# Nanobody substitutions against a Rhizobium DUF6665 protein

The target is a DUF6665 family protein from Rhizobium, possibly a single domain of it.

Target sequence: MLKGRHLGRQGRRAEAALAKLAAWSSDNHHQIDRTTLLDDASQAVWALFIQREICGLRNNREVIDRYQIPGEVLVRLGATRR

Starting nanobody, numbered sequentially along the chain: EVQLVESGGGLVQPGGSLRLSCAASGYTDSIFRMGWYRQAPGKGREFVAAILWDGTTAYADSVKGRFTISRDNSKNTVYLQMNSLRAEDTAVYYCAALLLPSLGQLYWGQGTQVTVSS

This is the structural model for those sequences.
């Protein structure tokens, strides 16, 4: 498995954001909003895919499978301006 | 590679409806996601709606409940049904696609103008 320094950081950011989304519960404590976690995960995955393309790694289908990226994250890739 | 052509824009009164279409041609087997963005004068492009190859959809909060994205797989065409239109929906609407294998670049159509004015 080939990972550069930048791809490693973006991969860890995506894993962390996906883990926070997966751990979300419907608890009424308002410290964590699921929509925010979903947007954060989509942004982190989007950044990872862009960086992989810059580095010449163009099989992001395998990344989806490896990180078990949900469709609700994938449908929102590139959705936010920031 | 893949070409995206939008149609269906126009002038409509507040409360009215429009249906946008985006036809994809070329190597369409690579299409992973299609969607719509819009750009109002003096603003950046903002996400409106998207649909994945498996039918999963998403909408911007500002259009949820008013806009519906759908797809005709046999024609490689997506539609945006826009109901209850408001002045703030005025923008150029762009079709956008994510393509396999990279998924890290958006491919854009040329845009279609939607103007909501009384």
């Amino acid at each position: 498995m080939l990972k550069g320094r930048h791809l490693g950081r973006q991969g860890r950011r995506a894993e962390a954001a996906l883990a926070k989304l997966a751990a979300w519960s419907s608890d009424n404590h308002h410290q964590i909003d699921r929509t925010t976690l979903l947007d954060d995960a989509s942004q982190a995955v989007w950044a990872l895919f862009i960086q992989r393309e810059i580095c010449g790694l163009r099989n992001n289908r395998e990344v989806i499978d490896r990180y078990q990226i949900p469709g609700e994250v994938l449908v929102r890739l590139g959705a936010t301006r920031r | 590679e893949v070409q995206l052509v939008e149609s269906g824009g126009g002038l409509v009164q507040p409360g009215g409806s429009l249906r946008l279409s985006c036809a994809a041609s070329g190597y369409t087997d690579s299409i992973f996601r299609m969607g719509w963005y819009r750009q109002a004068p003096g603003k950046g492009r903002e996400f409106v709606a998207a649909i994945l190859w498996d039918g999963t959809t998403a909408y911007a909060d500002s259009v949820k409940g008013r806009f519906t994205i759908s797809r005709d797989n046999s024609k490689n065409t997506v539609y945006l049904q826009m109901n209850s239109l408001r002045a703030e929906d005025t923008a150029v609407y762009y079709c956008a696609a994510l393509l396999l294998p990279s998924l890290g670049q958006l491919y854009w159509g040329q845009g279609t103008q939607v103007t909501v004015s009384s």

The structures here are models, so every effect on binding is a prediction rather than a measurement.

## G104Y

What happens when tyrosine replaces G104 in the nanobody's CDR3?

Computed binding goes down relative to the template, the best design so far, which here is the starting nanobody. Glycine only grazes the target's W46, F49, I50 and E53. Tyrosine packs against W46, I50 and E53, but the binder's L106 loses its contact with W46, so the ring may be crowding out a useful neighbor.

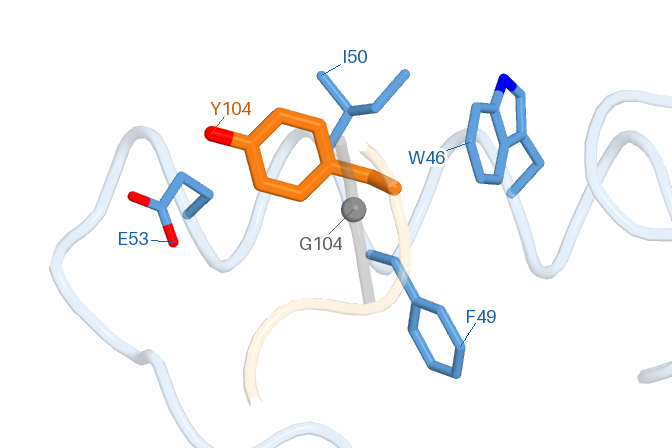
G104Y beside target residues W46, F49, I50 and E53, with the old side chain in gray, the new one in orange and the target in blue. Throughout, dashed lines are the polar contacts of just the one model drawn; only those that persist from model to model count as bonds in the text.

## R33L

How does leucine fare in place of R33 in CDR1?

Computed binding goes down sharply, and the complex cannot be modeled with confidence. Arginine rests against the target's V75 and hydrogen-bonds to the backbone of V75 and L77. A leucine side chain cannot form such bonds, which probably explains the loss.

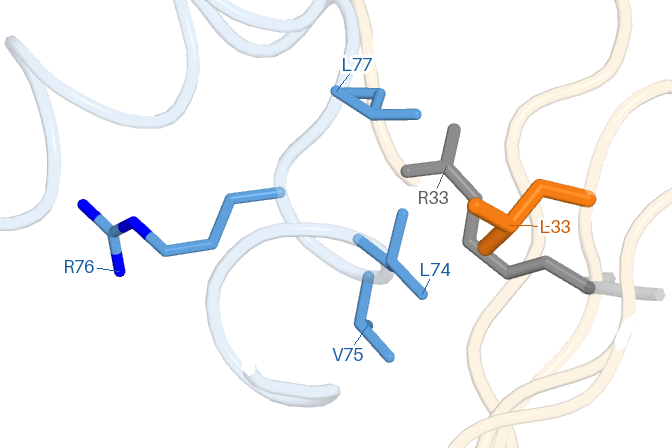
R33L with target residues L74, V75, R76 and L77.

## Y59V

What follows from swapping CDR2's Y59 for the smaller valine?

Computed binding holds about steady, and the template keeps its tyrosine. Either residue only brushes the target's R76, so the aromatic ring seems to add little to the interface.

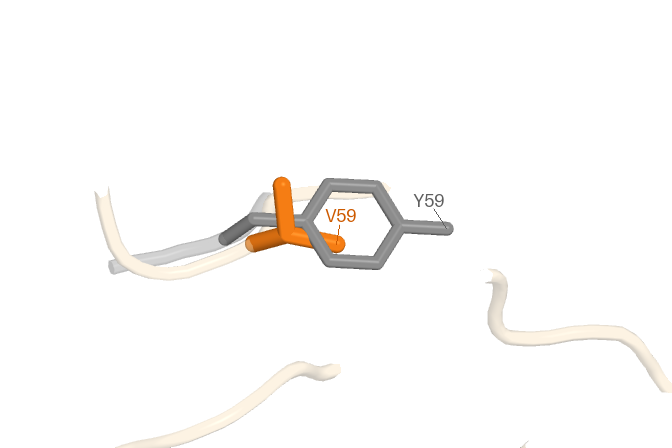
Y59V, with no target residue near enough to be drawn.

## L52F

What does phenylalanine do at CDR2 position 52?

This substitution sends computed binding far down and leaves no reliable pose. The template's leucine sits against G71, L74 and V75 on a target helix. Phenylalanine is also hydrophobic, but its larger, flat ring may not fit that surface.

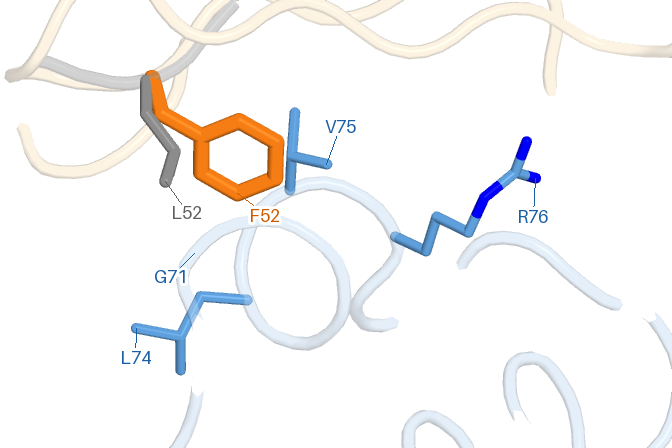
L52F overlaid on the template's pose, with target residues G71, L74, V75 and R76.

## T56S

What is the effect of shortening T56 in CDR2 to serine?

Computed binding goes down. Threonine packs against the target's V75, whereas serine, a methyl group smaller, hardly reaches it. The binder's R33 gains a hydrogen bond to the backbone of target L74, but this apparently does not make up for the lost packing.

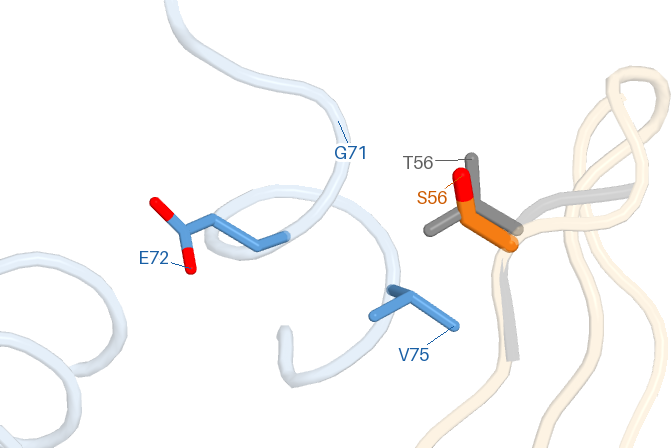
T56S with target residues G71, E72 and V75.

## S102E

How does the design respond to glutamate at CDR3 position 102?

Computed binding goes down steeply, with no dependable model of the complex. Serine lies against the target's E53 and hydrogen-bonds to it, while its backbone bonds to the target's N60. Glutamate would bring a negative charge close to that of E53, making repulsion a likely cause.

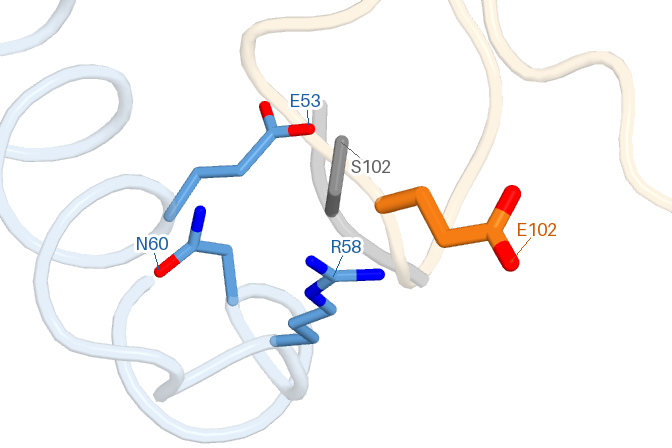
S102E overlaid on the template's pose, with target residues E53, R58 and N60.

## Y59N

What about asparagine at position 59 of CDR2?

The trial leaves computed binding essentially unchanged, and tyrosine stays. Asparagine makes the same marginal contact with the target's R76. Aromatic, aliphatic and polar residues all fare alike here, as expected at the fringe of an interface.

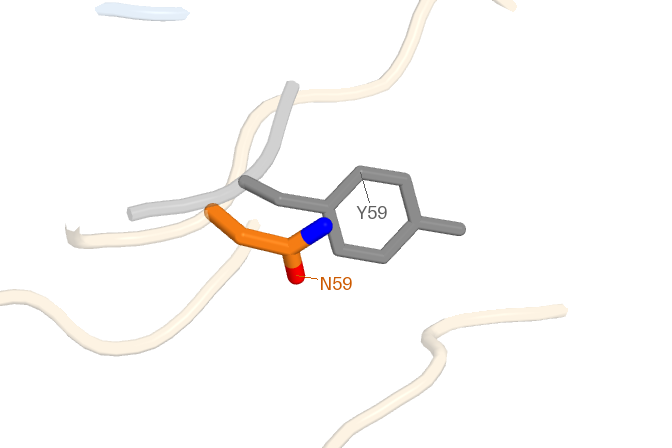
Y59N, with no target residue within drawing range.

## R33N

What comes of putting asparagine in place of CDR1's R33?

Computed binding goes down, though less than with leucine. Like arginine, asparagine packs against the target's V75 and hydrogen-bonds to the backbone of V75 and L77, but the nanobody adopts a different pose. The contacts alone do not explain the decline. Perhaps those bonds matter, and arginine's length lets it make them from a better orientation.

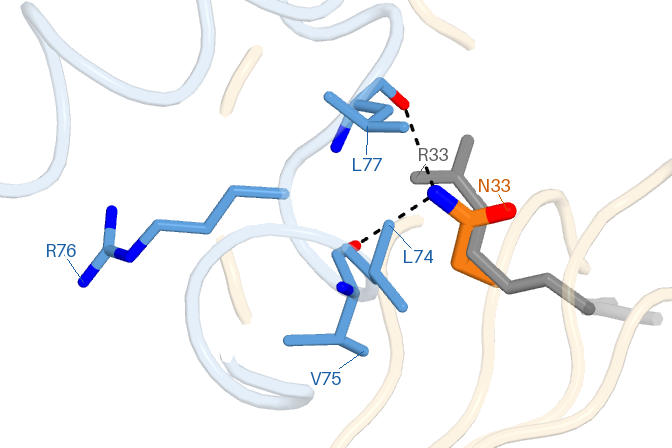
R33N with target residues L74, V75, R76 and L77.

## Q105T

How does threonine compare with glutamine at CDR3 position 105?

There is no real change in computed binding, so the substitution is not kept. Glutamine skims the target's W46 and E53, while threonine hydrogen-bonds to E53. The new bond brings no evident benefit, possibly because it merely replaces bonds to water.

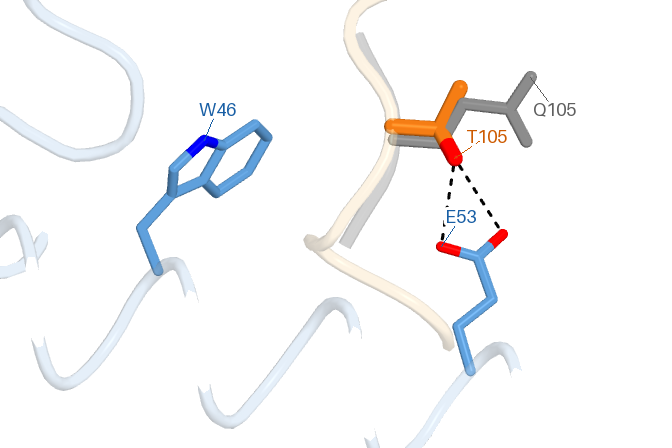
Q105T with target residues W46 and E53.

## S102R

What happens with arginine in place of S102 in CDR3?

Computed binding goes up, and S102R joins the template. Serine's hydrogen bond to the target's E53 gives way to a salt bridge, and arginine packs against both E53 and the target's R58. This apparently outweighs the like charge of R58 nearby and the loss of this position's backbone bond to target N60. Together with the glutamate trial, it suggests that the charge of E53 governs what suits this position.

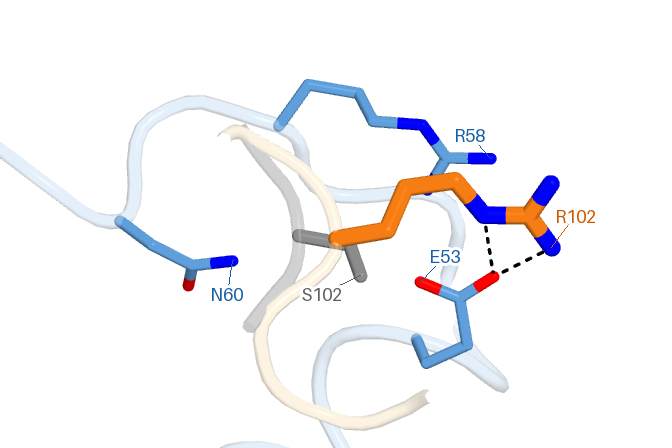
S102R with target residues E53, R58 and N60.

## L52N

How does the template, now carrying R102, respond to asparagine at CDR2 position 52?

Computed binding goes down a long way, and the nanobody's placement becomes uncertain. Asparagine is close to leucine in size, but its polar amide is probably a poor partner for the nonpolar patch formed by the target's G71, L74 and V75.

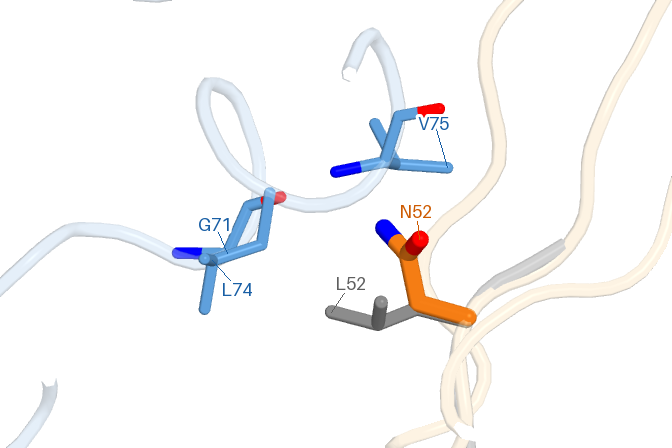
L52N overlaid on the template's pose, with target residues G71, L74 and V75.

## L52P

And what does proline do at that same position?

Again computed binding goes far down, without a trustworthy pose. Proline is nonpolar, but it lacks leucine's reach toward the target's G71, L74 and V75, and it may distort the CDR2 backbone. All the replacements tried here suggest that both leucine's shape and its hydrophobicity matter.

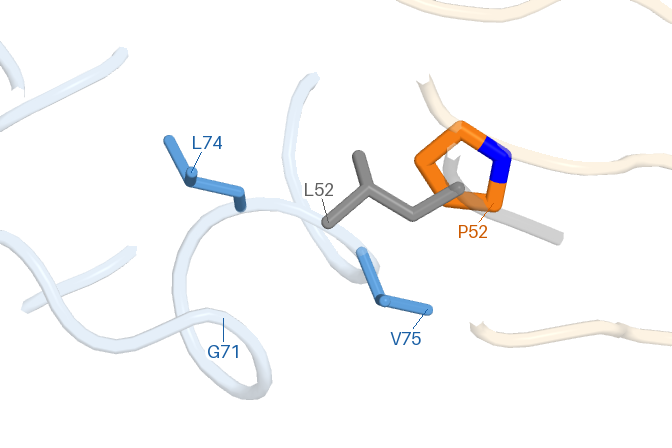
L52P with target residues G71, L74 and V75.

## L103R

What results from changing L103 in CDR3 to arginine?

Down goes computed binding, by a wide margin, and no convincing complex emerges. Leucine packs against the target's F49 and N60. Arginine would likely disrupt that fit and partly bury a charge, even though the same residue suits the position next door.

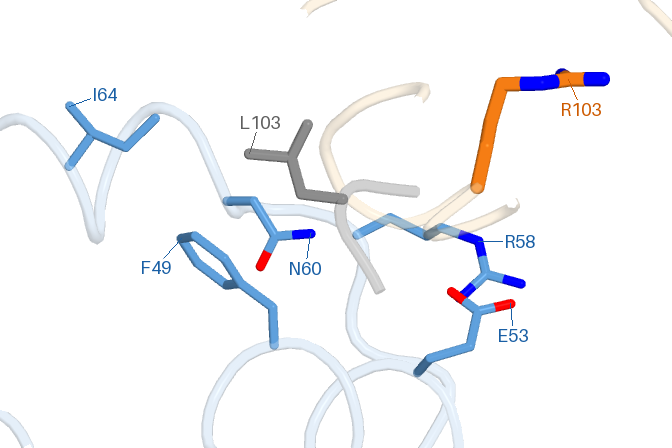
L103R overlaid on the template's pose, with target residues F49, E53, R58, N60 and I64.

## P101S

What happens when serine replaces P101 in CDR3?

Computed binding goes up, and the template takes on P101S alongside S102R. Both proline and serine lie against the target's R58 and make a backbone hydrogen bond to its N60. The difference appears at the binder's L100, whose backbone now also bonds to N60. Removing proline's rigid ring may let the loop settle into this arrangement.

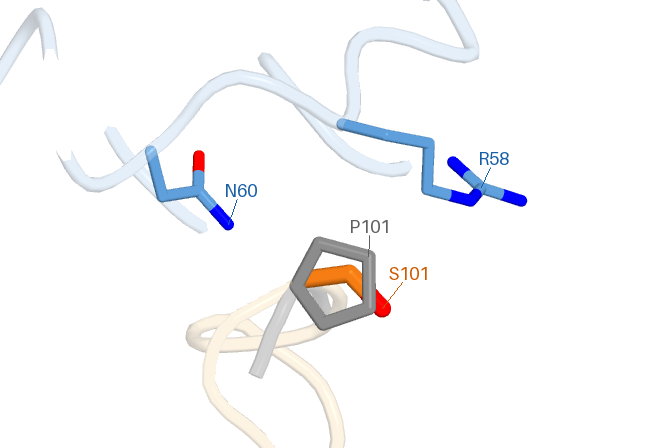
P101S with target residues R58 and N60.

## A58G

What does trimming CDR2's A58 to glycine do?

Computed binding stays about level, and alanine remains in the template. Alanine packs against the target's V75 and R76, while glycine scarcely meets V75, and the binder's T56 loses its contact with V75 too. Gains elsewhere may offset this: the binder's R33 packs against target L77 and hydrogen-bonds to the backbone of L74, and framework residue Y37 bonds to the backbone of L77.

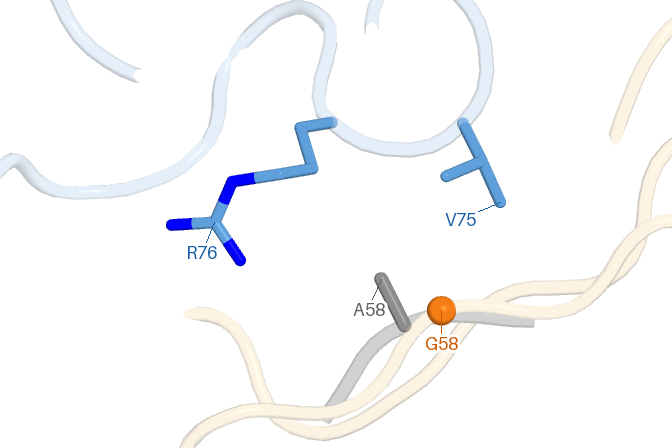
A58G with target residues V75 and R76.

## G104S

How does serine fare at CDR3 position 104?

With this substitution computed binding goes down, so glycine stays. Serine turns glycine's faint contacts into packing against the target's F49 and I50 and a hydrogen bond to E53. However, the binder's S101 and R102 lose contact with target R58, and L106 comes away from target W46, as it does with tyrosine. Even a small side chain here seems to unsettle the rest of the loop.

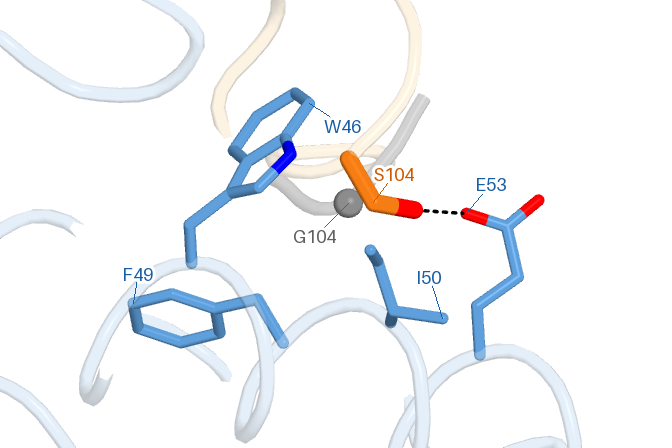
G104S with target residues W46, F49, I50 and E53.

## The design with P101S/S102R

The best design overall carries P101S/S102R. Its computed binding is far above that of the starting nanobody, and its interface is modeled with confidence.

Final sequence: EVQLVESGGGLVQPGGSLRLSCAASGYTDSIFRMGWYRQAPGKGREFVAAILWDGTTAYADSVKGRFTISRDNSKNTVYLQMNSLRAEDTAVYYCAALLLSRLGQLYWGQGTQVTVSS

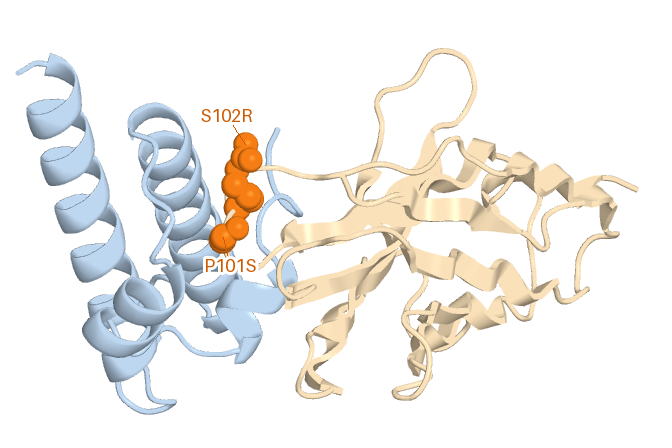
The whole final complex, with the target in pale blue, the binder in pale orange and the P101S/S102R side chains as orange spheres.

## What does this target want from a binder?

Along the target's stretch from G71 to A79, the predictions favor close nonpolar packing together with hydrogen bonds to the backbone. That means leucine at binder position 52, threonine rather than serine at 56, and a long hydrogen-bond donor, arginine, at 33. The binder's F32, Y37, F47 and L98 also contact this stretch, though none is tested here.

In CDR3, the predictions favor arginine at 102 to pair with the target's E53, serine over proline at 101 beside the target's R58 and N60, and leucine at 103 against the target's F49. Glycine at 104 appears to let the binder's L106 stay against the target's W46. Binder positions 58, 59 and 105 tolerate the substitutions tried, without gaining from them.

The models argue against a negative charge at binder position 102, arginine at 103, a larger, polar or rigid residue at 52, shorter side chains at 33 and 56, and added bulk at 104, where new contacts come at the expense of existing ones.